Notebook on a minibinder against an XRE-family regulator from Microbacterium

The surface this binder covers is built from helix faces and the loops between them. Its middle is mostly greasy, with leucine, valine, alanine, proline and one exposed tyrosine, and acidic residues line one side. It belongs to a Microbacterium transcriptional regulator with an XRE-family helix-turn-helix domain, a fold best known for gripping DNA. Every structure and binding outcome here is computed; nothing has been measured.

Target sequence: MGIITQIARSRRRRGITAAQVAERTGLKTSNLYAIEQGRRSPTVETLERAAAGLGLRLLAVDIGELSFVSDFAEVIADYDADGAEEQAYRAFMRLNRQLAAAPATTQVLLTYTPPRPVTVEWDAALAGLVEWRLRQKDAPIPDWVEENLGLDAGHWEPWPSVRHTDPDVHLVPGPFRRRGIWIEAGELDAA

Starting binder, 89 residues: SENVTIAVLPGSENYILVVITTKKGTVIIVVDLKKNNSPTVVTDKQVKYYPDLVVDVDKVLSLDADQVDDTEDPEEAAKQVLELIKVKR

Predicted structure:
Amino acid sequence: MGIITQIARSRRRRGITAAQVAERTGLKTSNLYAIEQGRRSPTVETLERAAAGLGLRLLAVDIGELSFVSDFAEVIADYDADGAEEQAYRAFMRLNRQLAAAPATTQVLLTYTPPRPVTVEWDAALAGLVEWRLRQKDAPIPDWVEENLGLDAGHWEPWPSVRHTDPDVHLVPGPFRRRGIWIEAGELDAA
Amino acid sequence: SENVTIAVLPGSENYILVVITTKKGTVIIVVDLKKNNSPTVVTDKQVKYYPDLVVDVDKVLSLDADQVDDTEDPEEAAKQVLELIKVKR
């Protein structure tokens, strides 16, 4: 998800019109629409002014090879749509390793932008993972995680083909178990 | 301040993230818009929630690193930022 898309989403979520941004910034409304629609590539100065009109500042954060939870959700959604169950699971486990190794500040940066919905099962798995790993570092839990209550009934295993035996529910971390997502802590910590 | 960078990021419709960076590290102030704009200060060693502190969102949106006395200590910078953005009586 690119920076222009993130700025446009923030504007829409806050109920701010392009005309209101134009008024605050001195940018033309038609220019803002063209930028949001991908018809015009803005300068960095123009992006900074548009962001400032929304109370945002652009930040370059050195996250190395790390990726946001929202980026992982897109990757998982693409693999899930293609029936690539193993690849979706591997993407989930890469996110798990990132969060396990990260300090609380990095965990917040990677997780506070809400991911787009994938499936009920993957959304619950992502919320369970983020809650479990952030609590281990005492990081504050984002609302999109707390608001995900998980599956209504039953349970789900992210990739049952990896195992020939059912998970032991007593070894599943609480954030996953409460959401009906059955993956053992030992599997998450071995990866 | 020359050594302090301050960025204000969208977290979600419910949060604003104030990211304060110096050469010695980063501190994040998470402003919870649904909980009276009360902040949580996140460092690599400690997370502290201030339920009795109320943040003025307009002051957050007008933050400038020039308002902060120069320092290499991100926790000192964060304390100064909290003073700038809190609601005062």

In the starting model, strands of the binder lie across the greasy middle. Binder I28 and V42 sit over the target's helix residues T105 and V108, while binder L17, V30 and Y15 gather around the target's Y112. Binder A7 and V19 rest on the target's L59. At the acidic side, binder N14 hydrogen-bonds to the target's D143, and in a loop binder D44 hydrogen-bonds to the target's T105. Each step below swaps one or two binder residues and compares the result with the baseline, meaning the best design so far.

Step 1 makes two swaps, I28Y and D44E. After them, the binder is predicted to bind much more loosely, so the baseline stays as it is. In the baseline, I28 on strand 3 packs against the target's T105, V108 and L109, and D44 touches the target's P103 and bonds to T105. The variant has no reliably modelled position on the target, so its new contacts can't be read. Tyrosine is bulkier and more polar than isoleucine, which may not suit this greasy spot, but the two swaps aren't separated here.

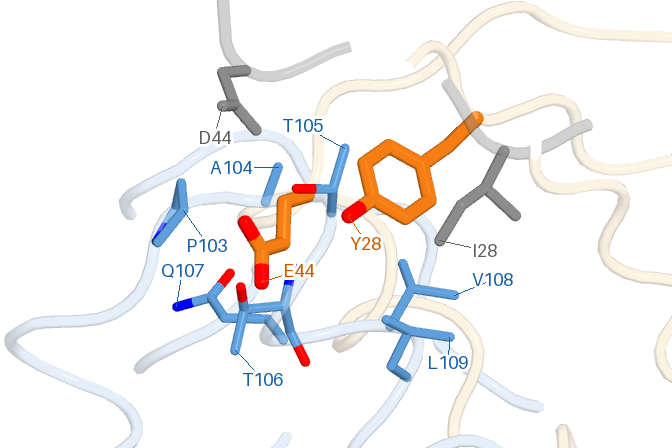
Swaps I28Y and D44E laid onto the earlier design's pose, with the old side chains gray, the new ones orange, and target residues including P103, T105, V108 and L109 blue. Each close-up shows one of several predicted models, with close polar atoms joined by dashes; the text counts only contacts that most of the models share.

Step 2 swaps Y15N. Following it, the target is predicted to be bound better than by the running best, and N15 joins the baseline. Y15, on strand 2, lies against the target's Y112, P142 and D143. N15 keeps Y112, gives up the packing on the other two, and its side chain hydrogen-bonds to the backbone of D143. The backbone of neighboring N14 also gains a hydrogen bond to D143. A smaller, polar side chain probably suits this edge better than a large ring.

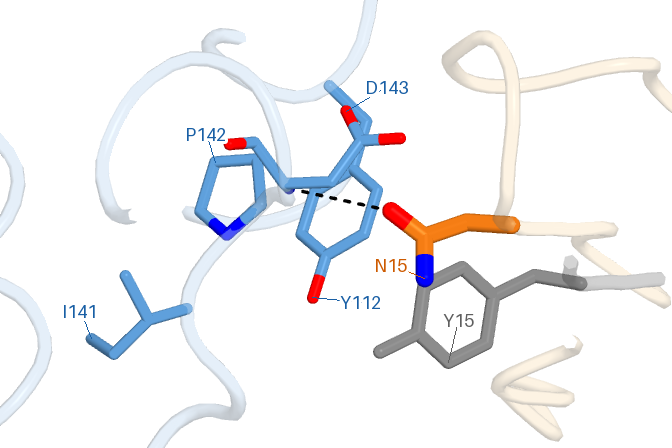
Swap Y15N beside the target's Y112, P142 and D143.

Step 3 swaps S12N. With it, the binder is expected to bind the target less tightly, and the baseline is kept. S12, on strand 1, packs on the target's P114 and hydrogen-bonds to D143. N12 still packs on P114 but loses the bond to D143, and the backbone bond from N14 to D143 goes too. Asparagine is just as able to hydrogen-bond, so its larger size is the likelier problem.

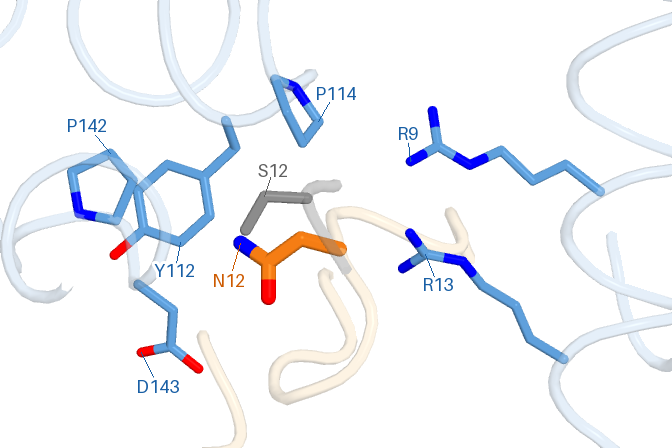
Swap S12N near the target's Y112, P114 and D143.

Step 4 makes two swaps, E13Q and D44L. The modelled binder carrying both is a weaker hit than the running best, and neither is carried forward. E13, in a loop, only brushes the target's R9 and D143; Q13 brushes D143 alone. D44 gives up its hydrogen bond to the target's T105 when it becomes leucine, though L44 still packs on P103. Leucine removes both charge and polarity at position 44, which may hurt, but the result belongs to the pair.

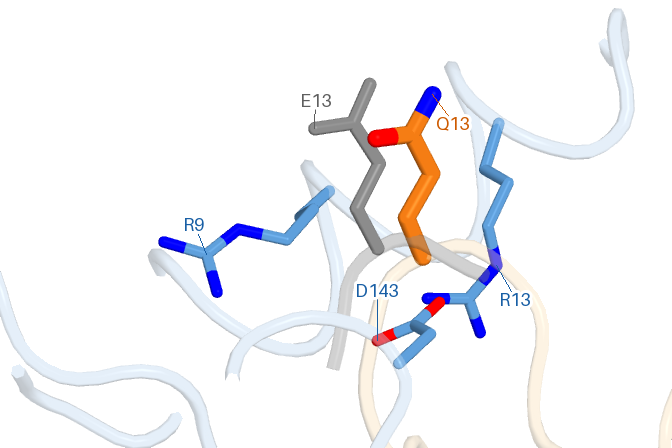
Swap E13Q near the target's R9, R13 and D143.

Step 5, mutation V42I, has a predicted binding call of strongly weakened relative to the running best. The baseline keeps V42. This strand 4 residue packs on the target's A104, T105, V108 and P140, and I42 touches the same four. The contact list therefore doesn't explain the large drop. Isoleucine is slightly bigger than valine, so crowding is a possible cause, though only an inference.

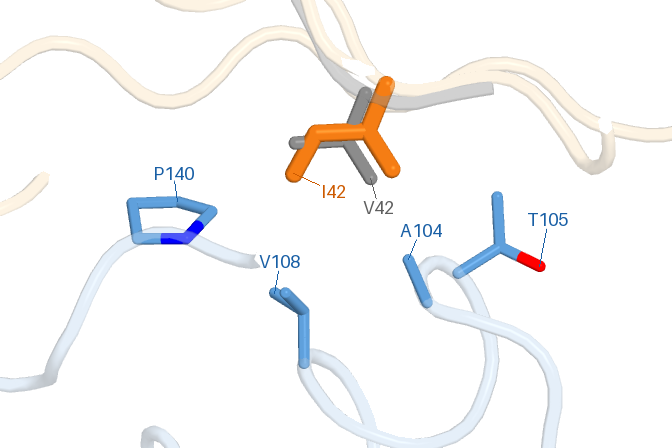
Swap V42I over the target's A104, T105, V108 and P140.

Step 6 swaps L17N. After it, the binder is predicted to bind more loosely, and L17 stays. On strand 2, L17 packs on the target's V108 and Y112, whereas N17 makes only slight contact with either. The neighbors shift as well: binder L9 picks up Y112 while N15 and V30 lose it, and S12 moves its packing from P114 to D143. A polar amide is probably a poor replacement for a greasy side chain here.

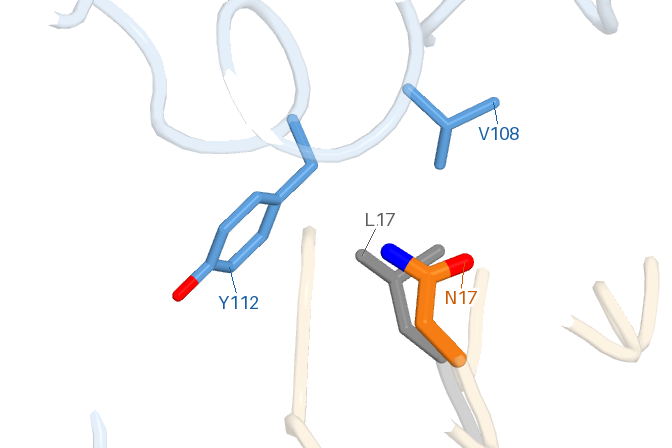
Swap L17N beside the target's V108 and Y112.

Step 7 makes two swaps, I28L and T43S. Following them, the target is predicted to be bound about as well as by the running best, so nothing is carried forward. L28 packs on the target's T105, V108 and L109 just as I28 does, and S43, like T43, only grazes A104 and T105. Elsewhere V19 gains packing on the target's L59, while S12 loses P114, L17 loses V108, and K34 loses a salt bridge with E147. Leucine matches isoleucine in size and greasiness, which fits the small net effect.

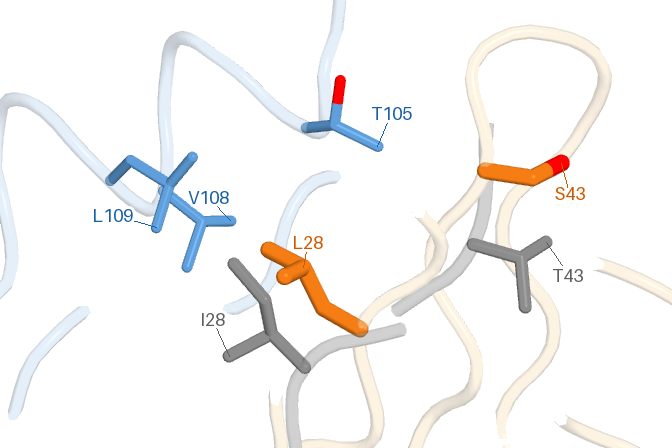
Swaps I28L and T43S near the target's T105, V108 and L109.

Step 8 makes two swaps, E13V and I28M. With them, the binder is predicted to bind the target less tightly, and the baseline holds. M28 reaches the same three target residues as I28: T105, V108 and L109. V13 loses the faint contact E13 has with the target's R9 and keeps the one with D143. These contacts barely change and don't account for the drop, and nothing here shows which swap matters.

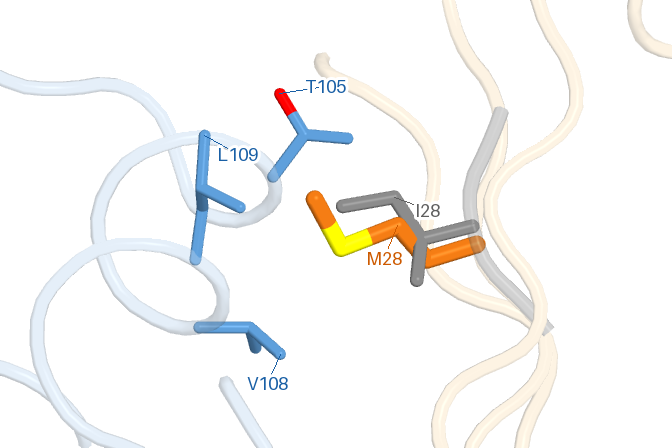
Swap I28M over the target's T105, V108 and L109.

Step 9 makes two swaps, G11T and V81A. The modelled binder carrying both is a much stronger hit than the running best, and both enter the baseline. G11, on strand 1, only skims the target's Y112, T113 and P114. T11 packs on Y112, and its side chain hydrogen-bonds to that residue's backbone. Position 81, on helix 2, has no steady target contact before or after. There are costs: N14 loses one hydrogen bond to D143, keeping the one from its backbone, and binder D32 now sits near the like-charged E146. Threonine offers a side chain where glycine has none, a plausible source of the gain, but V81A came along and can't be ruled out.

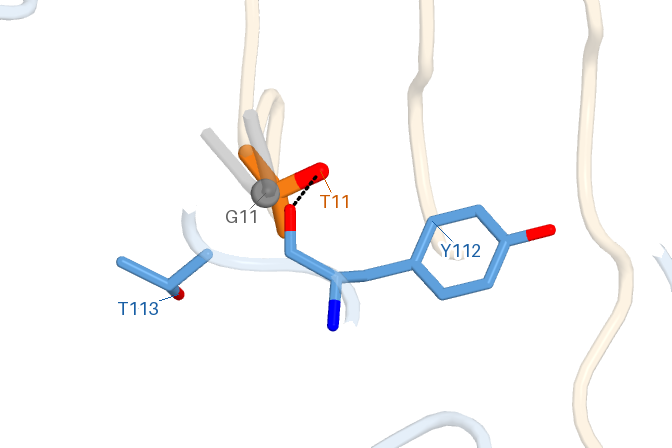
Swap G11T beside the target's Y112 and T113.

Step 10 makes two swaps, V30G and D44E, with a predicted binding call of strongly weakened relative to the running best. Neither is kept. V30, on strand 3, packs on the target's Y112 and P140, and G30 has no steady contact at all. E44 keeps P103 but loses the bond to T105. The acidic side rearranges: S12 gives up P114 for packing on D143, N15 gains a hydrogen bond to D143, the backbone bond from N14 disappears, and so does T11's bond to Y112. L9 moves onto Y112. Glycine has no greasy side chain to replace valine's, a likely part of the loss, though two swaps are in play.

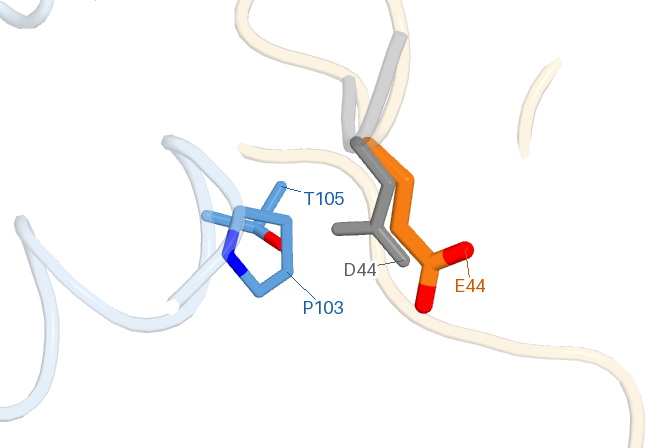
Swap D44E near the target's P103 and T105.

Step 11 swaps L17I. After it, the binder is predicted to bind about as before, and the baseline keeps L17. I17 packs on the target's V108 and Y112, exactly as leucine does. Both are greasy and similar in size, which probably explains why this swap is tolerated when asparagine at the same position is not.

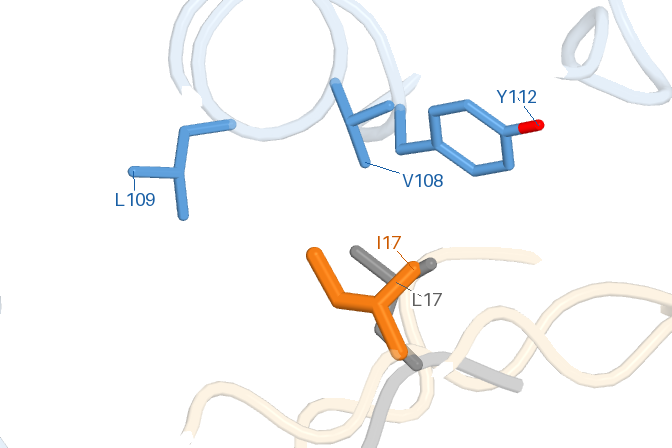
Swap L17I beside the target's V108, L109 and Y112.

Step 12 makes two swaps, I28G and K35N. Following them, the target is predicted to be bound worse than by the running best, and both are dropped. G28 barely reaches T105 and loses V108 and L109. N35 loses the salt bridge that K35 makes with the target's E146. Binder L61 gains packing on the target's R13 and R14, while S12 loses P114 and L17 loses Y112. One swap removes greasy bulk and the other removes a positive charge facing an acid; either could contribute.

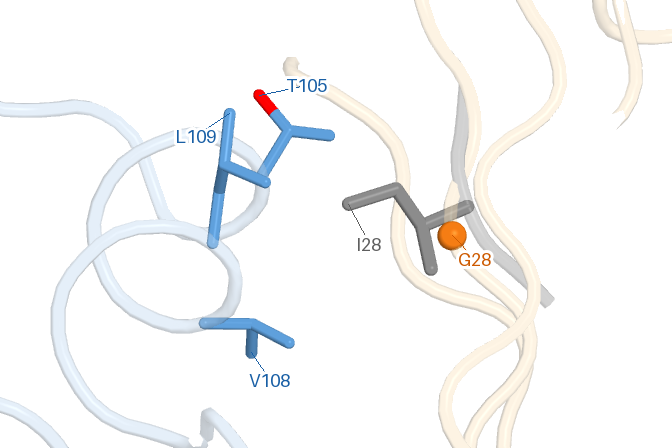
Swap I28G over the target's T105, V108 and L109.

Step 13 swaps D44E alone. With it, the binder is expected to bind the target about as tightly as the running best, and D44 stays. E44 still packs on the target's P103 but no longer hydrogen-bonds to T105. That bond therefore seems dispensable in the model, perhaps because glutamate keeps the negative charge. The result also makes V30G the likelier cause of the large drop in step 10, which started from this same baseline.

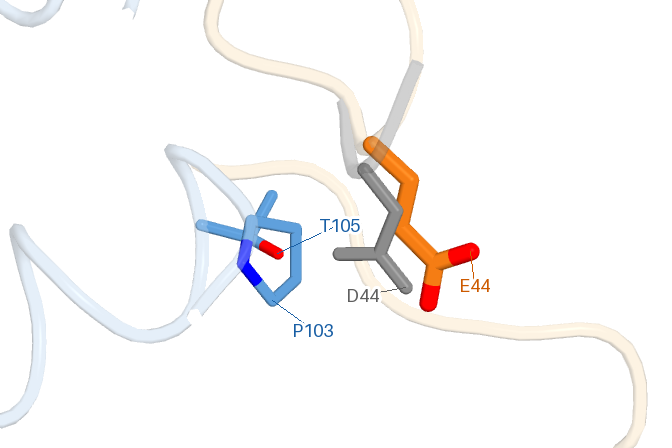
Swap D44E, on its own, near the target's P103 and T105.

Step 14 makes two swaps, N15S and T26H. The modelled binder carrying both is a much weaker hit than the running best, and the baseline is unchanged. S15 still packs on the target's Y112 but loses both its packing on D143 and its hydrogen bond to that residue's backbone. Hydrogen bonds from T11 to Y112, and from S12 and the N14 backbone to D143, vanish too. H26, like T26, just brushes T105. Serine is polar but shorter than asparagine, so it may fall short of D143, though T26H could share the blame.

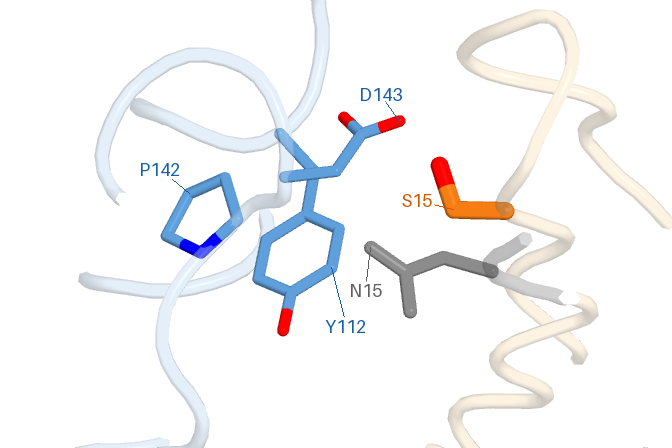
Swap N15S near the target's Y112, P142 and D143.

Step 15 makes two swaps, A7V and E13M, with a predicted binding call of roughly unchanged relative to the running best. Neither is carried forward. V7, on strand 1, packs on the target's L59 as A7 does, and M13 grazes R13 and D143 as E13 does. With the contacts preserved, a flat result is unsurprising, and the extra greasy bulk at position 7 brings no visible gain.

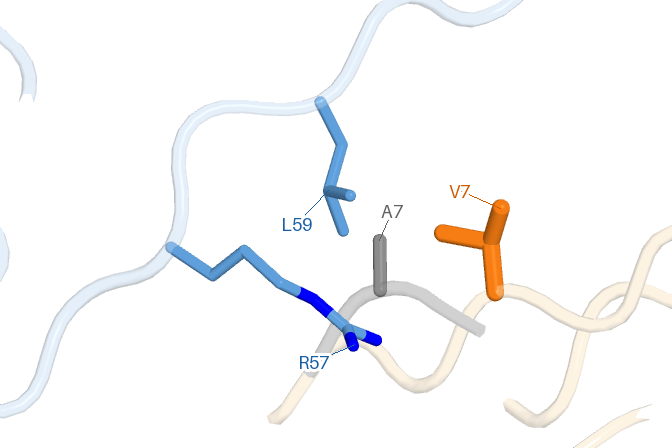
Swap A7V near the target's R57 and L59.

Step 16 makes two swaps, I6E and L61A. After them, the binder is predicted to bind much more loosely, and both are left out. I6 has no steady target contact, and E6 only grazes L59. L61, on helix 1, skims the target's R14 and G55, while A61 packs on G55. Some contacts with the target are gained: V8 on L56, P10 on the target's Q6, and a salt bridge from K34 to D143. Others go, namely T11's bond to Y112 and S12's packing on P114. Putting a charge in place of greasy I6 may upset the binder's own packing, but the pair isn't separated.

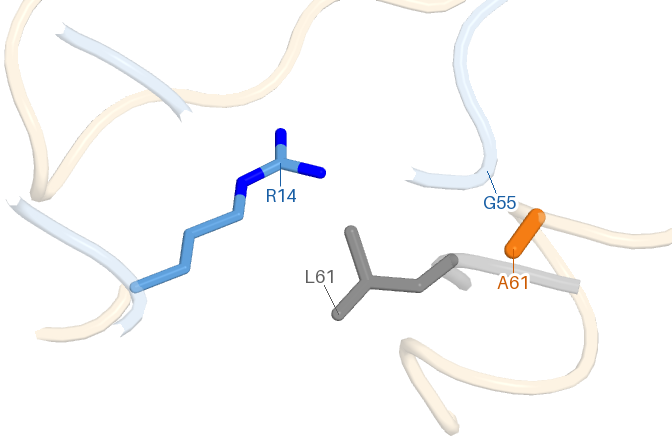
Swap L61A near the target's R14 and G55.

Step 17 swaps T40Y. Following it, the target is predicted to be bound about as well as by the running best, and T40 remains. On strand 4, both T40 and Y40 pack on the target's P140. The larger aromatic ring adds no new listed contact, in keeping with the flat result.

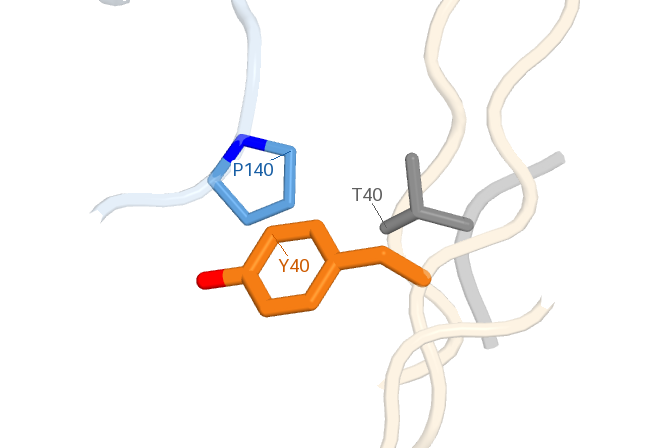
Swap T40Y against the target's P140.

Step 18 swaps T43S. With it, the binder is expected to bind the target about as tightly as the running best, and T43 stays. Both side chains only graze the target's A104 and T105, and L61 gains packing on R14. Serine and threonine are both small and polar, so little change is reasonable at such a lightly used position.

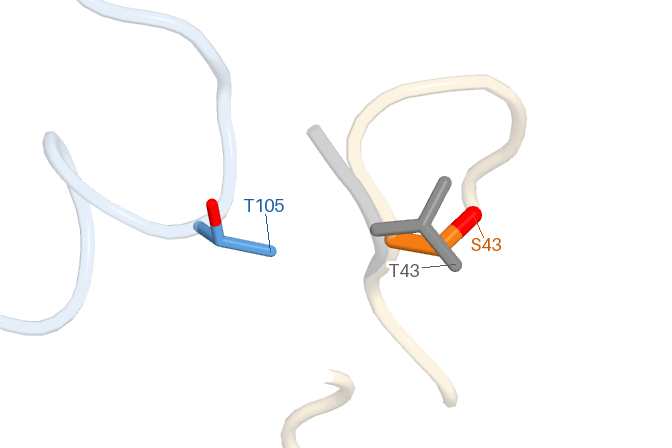
Swap T43S near the target's T105.

The best design overall is the baseline set at step 9, which differs from the start by Y15N, G11T and V81A and is predicted to bind far better than it.

Final binder: SENVTIAVLPTSENNILVVITTKKGTVIIVVDLKKNNSPTVVTDKQVKYYPDLVVDVDKVLSLDADQVDDTEDPEEAAKQALELIKVKR

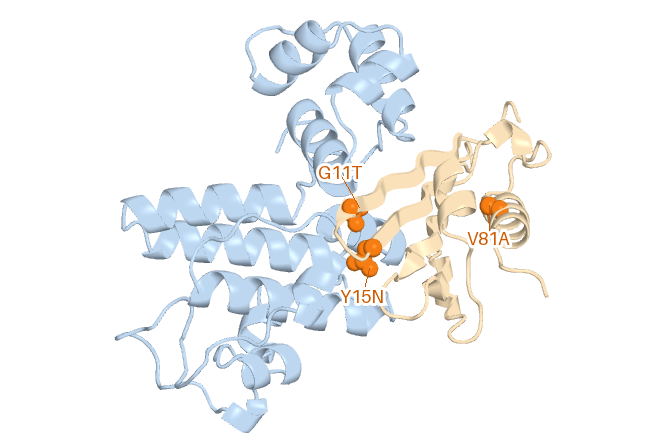
The whole final complex, with the target pale blue, the binder pale orange, and the side chains that differ from the start shown as orange spheres.

What the predictions favor on this target is a greasy center with a small, polar edge. Over the target's T105, V108 and L109, position 28 does best with isoleucine or leucine; the variants with tyrosine, methionine or glycine all fall, though each carried a second swap. Position 17, against V108 and Y112, accepts leucine or isoleucine but not asparagine. Position 42 favors valine, since even isoleucine is predicted to cost a great deal. Position 30 needs a greasy side chain on Y112 and P140, and glycine there is best avoided.

Along the edge formed by Y112, P114 and D143, the predictions favor modest polar side chains: serine at 12, asparagine at 15, and probably threonine at 11, whose gain came together with V81A. Tyrosine at 15 is worse than asparagine, and serine there looks poor, with the doubt that T26H came along. Position 44 tolerates either acid, while leucine was tried only in a losing pair. Keeping K35 opposite the target's E146 makes sense on charge, though its loss was never tested alone. Positions 40 and 43 have room for change, with little gain seen from using it. Finally, a residue that doesn't touch the target isn't automatically free to change: the pair containing I6E falls far, so a greasy residue there is the safer choice.